The target is a DUF234 domain-containing protein from Nitratiruptor, possibly just one domain of it. The site is mostly helical, with a few loop residues, and the 85-residue minibinder meets it with two helices and their connecting loop. Nothing here is measured: all structures and outcomes are predictions.

Target sequence: MEFILLDLDNFVSLTFEELSNELLKEKFPQAISSGSYWDRKIELDILLELPDGEIIVGECKWKNSKICKKTLTSLQKKAVVSNIEPTYYALFSKSSFSNELLKNKDPKILLFDLEDFKEWSQQKPYKKRQKTPYSFEF

Starting binder: KRRRRRRRRRIVEELIKLYKQMTELMDTLYEIASDSNNNPDIIQKIIEILERQWKKFVKFLRKFAEENDDDDDAAEILADLFDLA

Folding the sequences together gives this model.
């Protein structure tokens, strides 16, 4: 029975994490990899790797309460503990963010809520021409 | 026996809570994906994720119902939940 309760906790969070990963990859189409991360010290809902070694770390919350600064601070502390120096900190919320987070001007902090998922679903497909060094060589 | 029935009842209460949370998530994201002006490739991606996770969840609920069909209260509650699905 306790095994069943552990599975219960994962369904909602894993579903929202997977959707949030796809939205983040849309914002950073150059990403090498994206997914959950864990080591001996920490767990991160999202770690996205960019070329040149840049990293985005993220936290996802499907809750009726707004994400507050404590969530950001906790995410930042996790990165420090595992010697990760992220280029961006991404937060994904069902219920938006506190006014303190919304007014934060730090360009390293990325905030995503359900309006961002709505905007994502409404994006027009663009025809991406295959642009590599090879395609420019005549 | 009474203690075991209280524990099983608590687990069923947690299942009902999770079912409500999962249906809320599904309804919210399907509503977002259902706008006629949406990008079909992105909608397909969202729906694929939602349907895969929902199928896993329903399969889990059916497995729980099969393992607990000797509890009339648990079976009745889970049957009601499946009718809502």
């Amino acid at each position: 029975m306790e095994f069943i309760l552990l599975d219960l906790d994962n369904f909602v969070s894993l579903t929202f994490e997977e959707l949030s990963n796809e939205l983040l990859k849309e914002k950073f189409p150059q990403a090498i990899s994206s997914g959950s991360y864990w080591d001996r010290k920490i767990e991160l809902d999202i770690l996205l790797e960019l070329p040149d070694g840049e990293i985005i770390v993220g936290e996802c919350k499907w809750k009726n309460s707004k994400i507050c600064k404590k969530t950001l601070t906790s995410l930042q502390k996790k990165a420090v503990v595992s010697n990760i120096e992220p280029t961006y900190y991404a937060l994904f919320s069902k219920s938006s963010f506190s006014n303190e987070l919304l007014k934060n001007k730090d360009p390293k902090i990325l905030l995503f809520d359900l309006e961002d998922f709505k905007e994502w679903s409404q994006q027009k497909p663009y025809k991406k021409r295959q642009k590599t060094p090879y395609s420019f060589e005549f | 026996k009474r203690r075991r029935r209280r524990r099983r009842r608590r687990i069923v209460e947690e299942l009902i809570k999770l079912y409500k949370q999962m249906t809320e998530l599904m309804d919210t994201l399907y509503e977002i994906a259902s706008d006629s002006n949406n990008n079909p490739d992105i909608i397909q991606k969202i729906i694929e994720i939602l349907e895969r996770q929902w199928k896993k969840f329903v399969k889990f609920l059916r497995k729980f119902a099969e393992e607990n069909d000797d509890d009339d209260d648990a079976a009745e509650i889970l049957a009601d939940l499946f009718d809502l699905a």

Edits always name binder residues, and each trial is compared with the template, the best design so far.

## Trial 1

M22I changes a first-helix residue resting on target F11 and V12, and I46M a second-helix residue on target L19 and W120. Provided both are present, the binder's predicted hold stays about the same. I22 keeps only F11, while M46 keeps both partners. Preserved hydrophobic character probably explains the tolerance. The starting design remains the template.

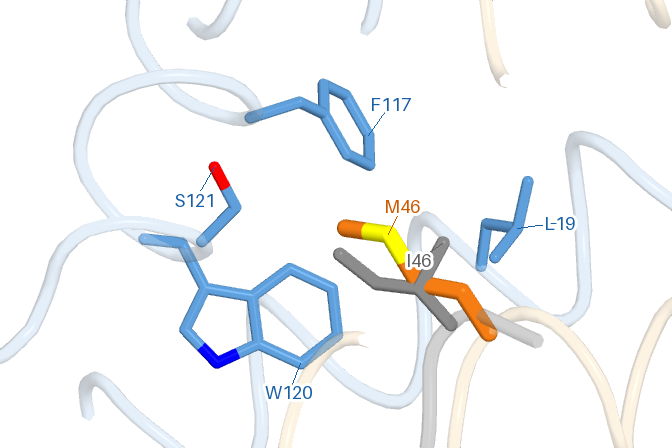
I46M near target L19 and W120, with the old binder overlaid on the new pose (old side chain gray, new orange, target blue). Each close-up shows one of several predicted models, with close polar atoms joined by dashes; the text counts only contacts that most of the models share.

## Trial 2

L15F, K56R and F57I alter residues that respectively contact target L8, graze target F11 and lie against F11. When introduced together, they greatly impair predicted binding. The binder shifts: F15 adds target L5 and R56 meets F11, but I57 has no stable partner. Losing an aromatic contact or adding bulk at 15 may be responsible.

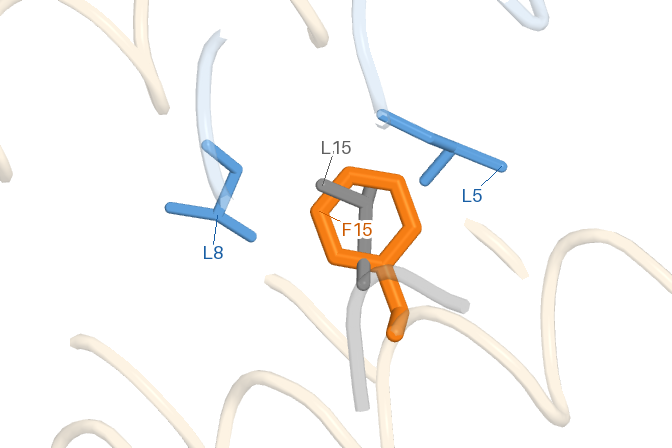
L15F with target L5 and L8.

## Trial 3

K56R returns alongside I42V, at a contact with target W120, and I49M, at contacts with target E18 and L19. For this variant, the modelled interface binds far worse. The binder cannot be placed reliably, so the cause is uncertain, though a shorter valine may cover W120 poorly.

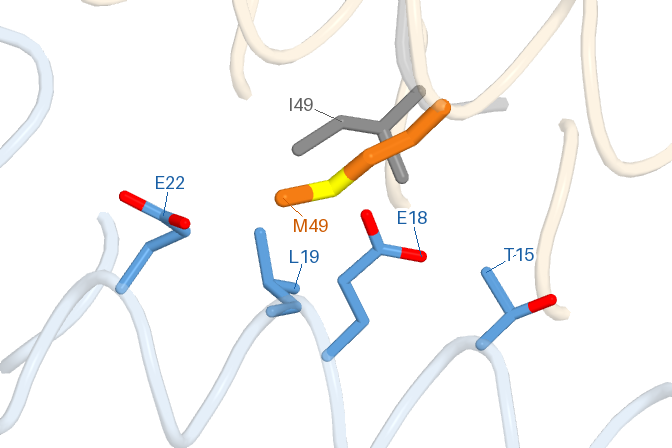
I49M with target E18, L19 and E22.

## Trial 4

L25F changes a residue on target V12, T15 and W62, and I32M one on target L114, F117 and K118. N39D changes a loop residue hydrogen-bonded to the backbone of target S121 and Q123. This variant is predicted to bind much less tightly, with no dependable pose. Aspartate lacks asparagine's side-chain hydrogen-bond donor, one possible cause among three edits.

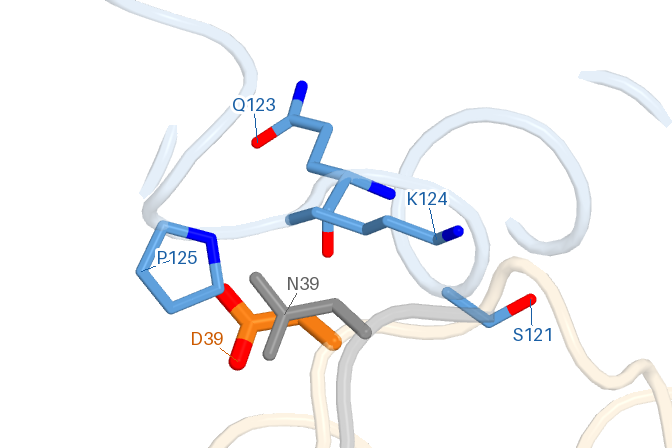
N39D with target S121, Q123 and P125.

## Trial 5

L25M and F57L replace the side chains facing target V12, T15 and W62, and target F11, respectively. With both present, the predicted hold loosens. Each keeps its partners, although binder I32 loses target F117. The contacts explain little; flexible methionine or smaller leucine may fit less snugly.

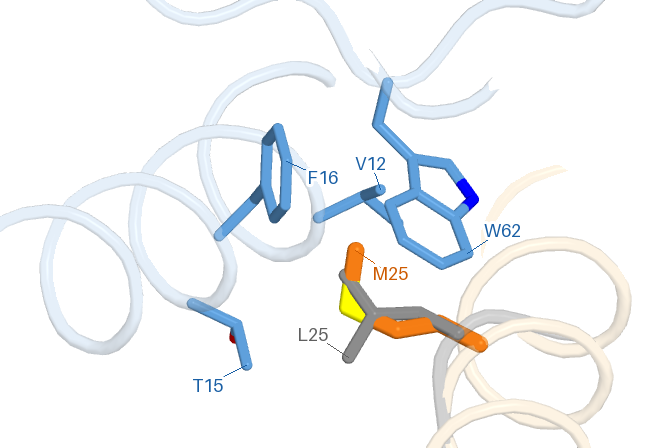
L25M with target V12, T15 and W62.

## Trial 6

N39I edits the loop's link to target S121 and Q123. Q53Y replaces a glutamine that touches target T15 and hydrogen-bonds to target E18. Together they severely impair computed binding, leaving the placement uncertain. Isoleucine cannot form side-chain hydrogen bonds, and tyrosine's rigid ring may suit E18 poorly.

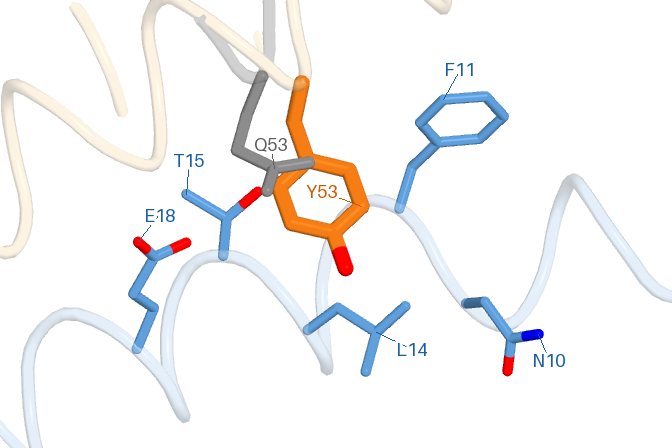
Q53Y overlaid on the earlier pose, with target T15 and E18.

## Trial 7

E24Q neutralizes the salt-bridge partner of target K94, and I32V shortens the residue against target L114, F117 and K118. The interface is predicted to bind far worse, and no credible arrangement emerges. Weaker charge pairing, thinner packing or both could account for it.

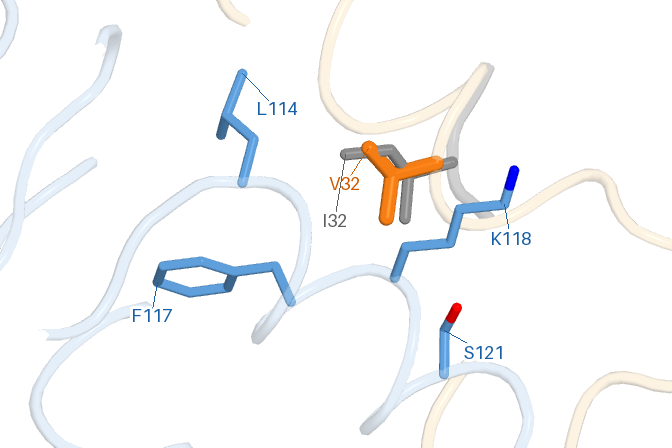
I32V with target L114, F117 and K118.

## Trial 8

Q21R changes a residue that brushes target V12 and W62, while I42E and F64E change contacts with target W120 and M1. The variant is expected to bind much less tightly than the template. Its pose is unresolved, but placing carboxylates against two hydrophobic partners is probably costly, since charges resist leaving water.

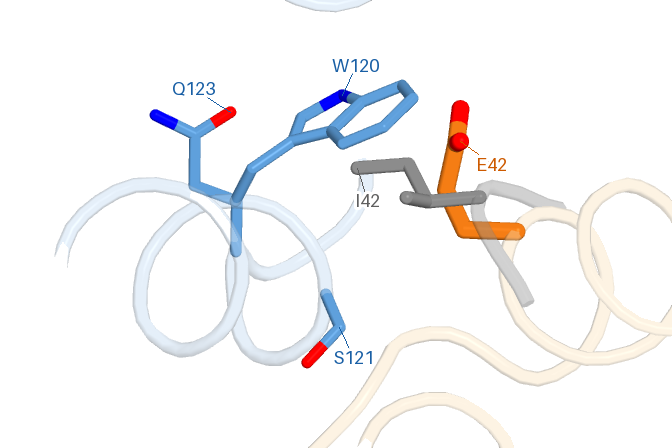
I42E overlaid on the earlier pose, with target W120 and S121.

## Trial 9

Q21V alters that same marginal contact, I32S the contact with target L114, F117 and K118, and I49Y that with target E18 and L19. With all three, the predicted hold loosens sharply and no trustworthy complex forms. Serine may leave a hydrophobic patch uncovered, while tyrosine may crowd the target helix.

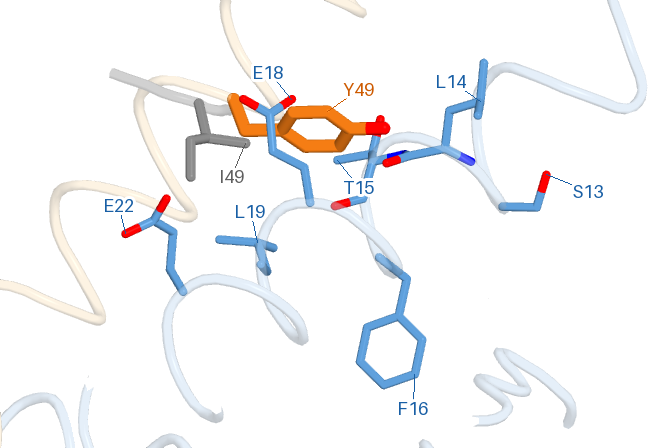
I49Y overlaid on the earlier pose, with target E18, L19 and E22.

## Trial 10

E14Q edits a residue against target L5, and F60L one spanning target I4, L8 and F11. The pair has essentially no effect on predicted binding. Q14 only skims L5, and L60 trades I4 for target D7. Keeping L8 and F11 covered may be enough at 60. The template is still the starting design.

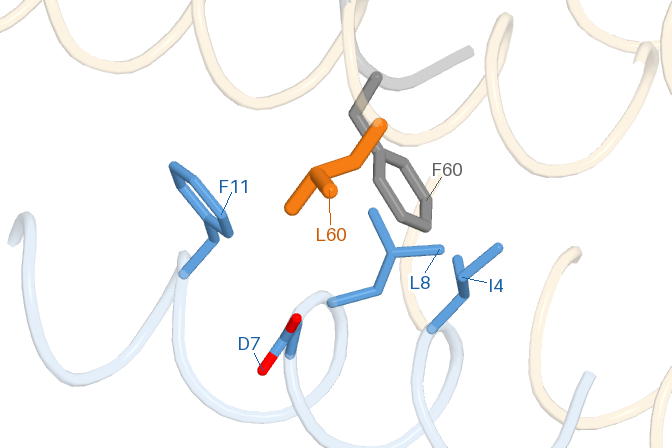
F60L with target I4, D7, L8 and F11.

## Trial 11

S36A changes a loop residue without a lasting target contact, and Q53R the glutamine beside target T15 and E18. For this variant, the modelled interface binds better. R53 keeps T15, adds target L14 and forms a salt bridge with E18, while A36 still has no steady partner. Arginine's reach and positive charge are the likely benefit, though neither edit is tested alone. Both enter the template.

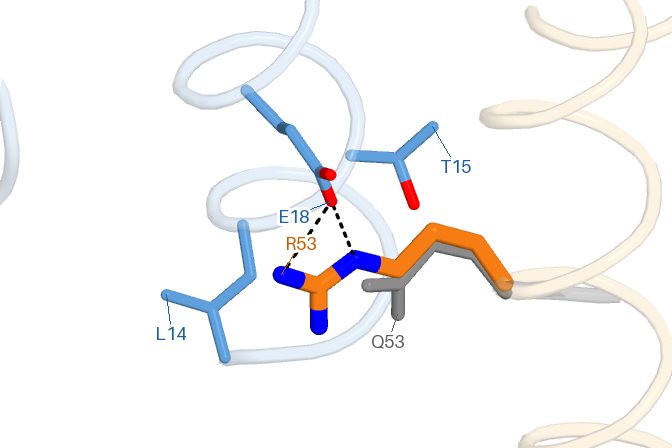
Q53R with target L14, T15 and E18.

## Trial 12

N38D changes a loop residue against target S121, and R53S replaces the arginine on target L14, T15 and E18. The variant is predicted to bind far less tightly. S53 hydrogen-bonds to T15 but loses L14 and E18. D38 only grazes target Q122 and Q123, and binder N39 loses its hydrogen bonds to the target backbone. Either disruption could matter.

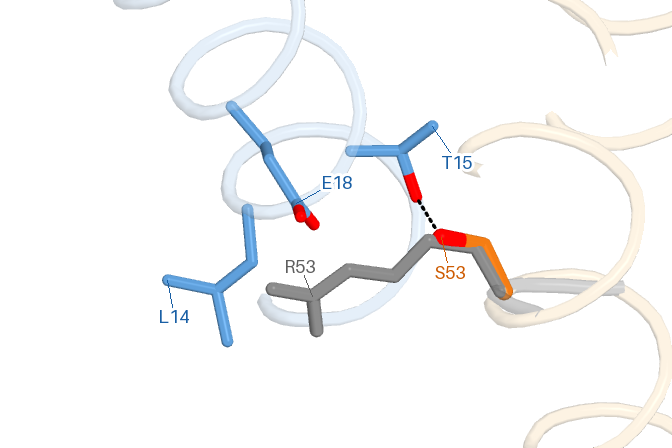
R53S with target L14, T15 and E18.

## Trial 13

N38E and R53I revisit those two contacts, joined by I42L at a residue now touching target W120, S121 and Q123. With these present, the computed hold loosens greatly, and the binder's position is unreliable. Isoleucine cannot pair with E18's charge, a plausible contributor.

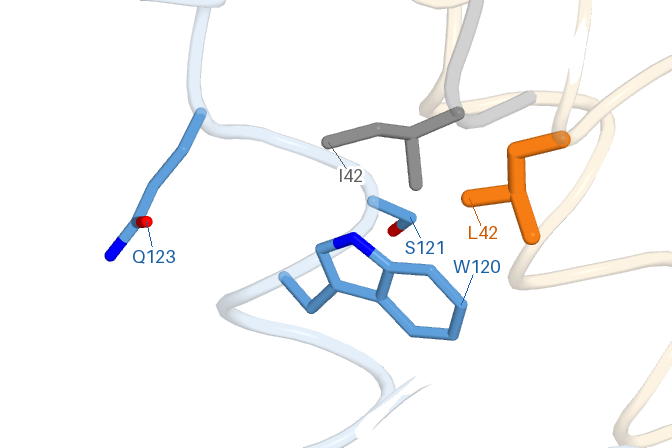
I42L with target W120, S121 and Q123.

## Trial 14

L25F again edits the contact with target V12, T15 and W62. I49V shortens a residue on target E18, L19 and E22, and F57D replaces the ring against target F11. They strongly impair predicted binding, with no convincing pose. Aspartate is probably a poor neighbour for F11, and position 25 may lack room for a ring.

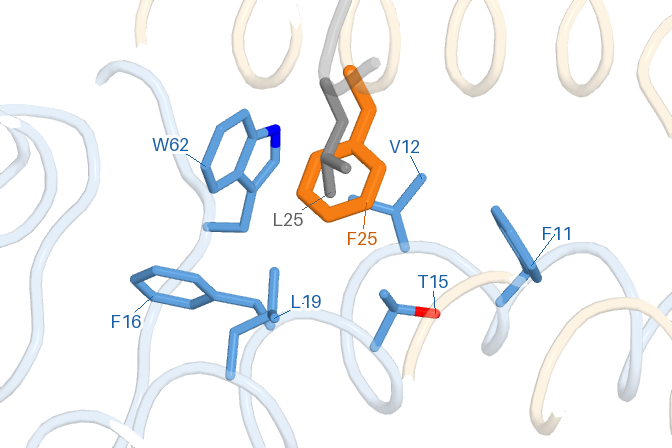
L25F with target V12, T15 and W62.

## Trial 15

R7K alters a contact with target M1, and I46A trims the residue on target L19 and W120. The predicted interface binds far worse and has no well-defined geometry. Since methionine was tolerated at 46, alanine may simply leave a gap, though R7K could contribute.

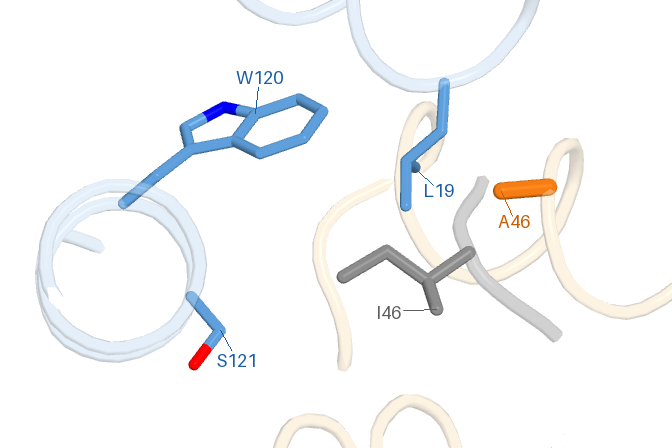
I46A with target L19 and W120.

## Trial 16

L15F enlarges the residue on target L8, I32V shrinks the one on target F117 and K118, and N39Q lengthens the one bonded to target S121 and Q123. This variant is expected to bind much more weakly, and its placement is doubtful. Glutamine keeps the amide but may hold it too far out; the other two edits also appeared in earlier losses.

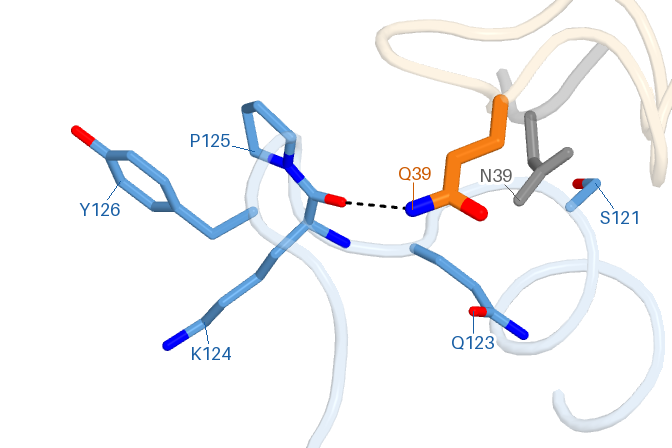
N39Q with target S121 and Q123.

## Trial 17

L25S changes the leucine against target V12, T15 and W62, and R53T the arginine paired with target E18. With both in place, the predicted hold loosens drastically, and no pose is secure. These short polar side chains probably give up both hydrophobic packing and the salt bridge.

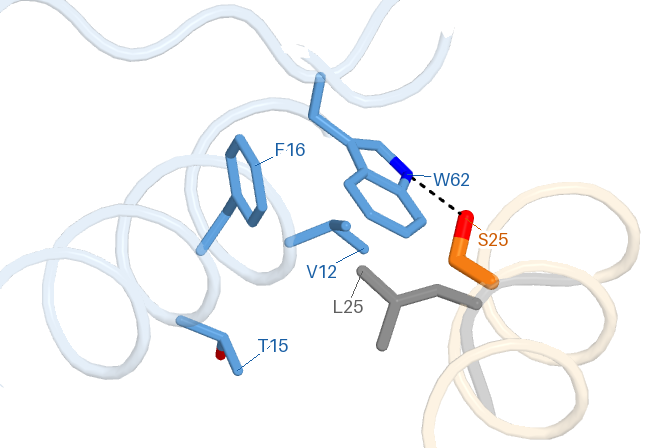
L25S with target V12, T15 and W62.

## Trial 18

N38G removes a side chain touching target S121, and D41G one with no regular target contact. I42F enlarges the residue on target W120, S121 and Q123. Together they improve predicted binding. F42 keeps W120 and S121 and reaches target E22, L23 and E26; G38 barely meets the target, and G41 stays clear. Nearby, binder L29 gains target F117. The ring probably bridges two target helices, although the glycines may help the loop adjust. All three edits enter the template.

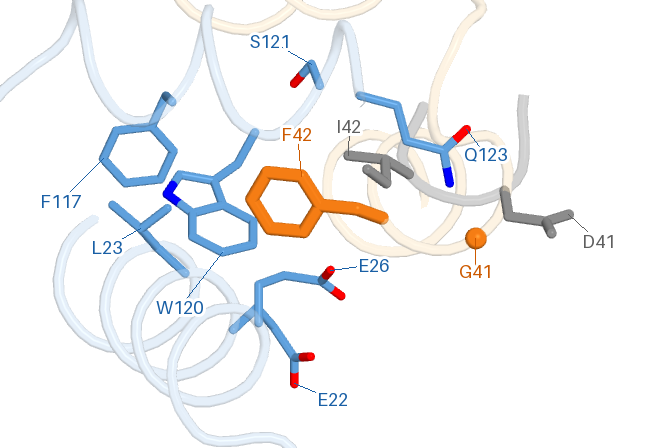
I42F and D41G with target E22, L23, E26, W120 and S121.

## Trial 19

L29F enlarges a residue on target L19, W62 and F117. K56Q changes one grazing target F11, and K63Q one without a steady partner. The variant may well bind about as tightly as the template, by prediction. F29 adds target F16 and L114, while the glutamines engage no more than the lysines did. The ring seems to fit without clear benefit, so the template stands.

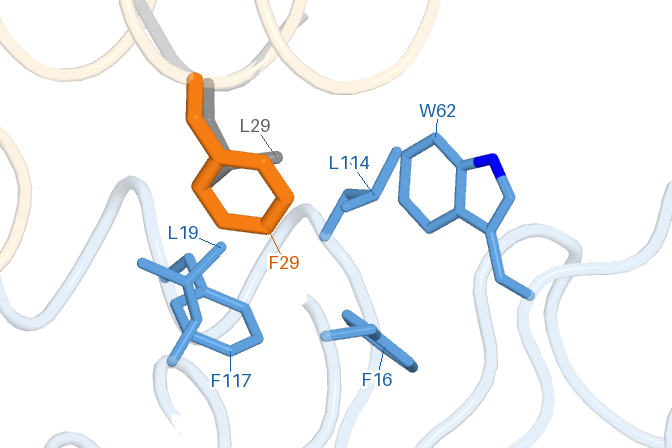
L29F with target F16, L19, W62, L114 and F117.

## What the target wants

The best design comes from trial 18 and carries S36A, N38G, D41G, I42F and Q53R. It is predicted to bind far better than the start, with a confidently modelled interface.

Final binder: KRRRRRRRRRIVEELIKLYKQMTELMDTLYEIASDANGNPGFIQKIIEILERRWKKFVKFLRKFAEENDDDDDAAEILADLFDLA

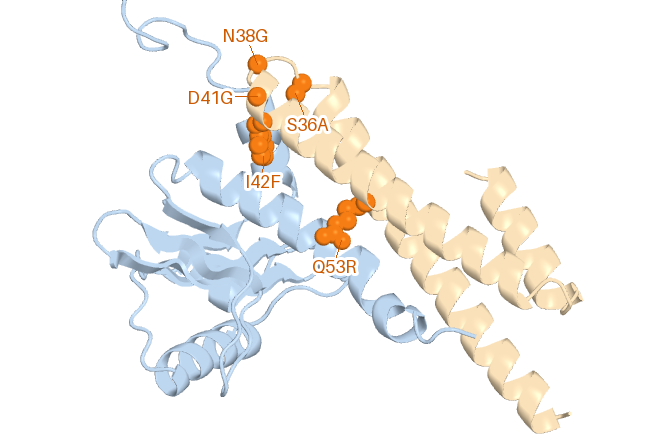
The final complex, with the target pale blue, the binder pale orange and side chains differing from the start as orange spheres.

The predictions favor a long hydrophobic face. Binder L15, L18, M22, F57 and F60 cover target L8, F11 and V12. Binder L25, L29, I32, I46 and I49 cover target F16, L19, W62 and F117, and an aromatic ring at binder 42 spans target L23 and W120. Binder positions 22, 29, 46 and 60 accept some hydrophobic substitutions.

Around that face, the predictions favor complementary charges: binder R52 and R53 for target E18, binder K45 for target E22, and binder E24 for target K94. Binder N39 ties the loop to target E26 and the backbone of target W120 and S121.

They disfavor acidic or very small side chains in the hydrophobic face, and giving up the charge at 53. Every variant that replaces binder L25, I32, N39, I49 or F57 fares worse, but always alongside other edits, so these residues are prudent to keep rather than individually shown to be essential.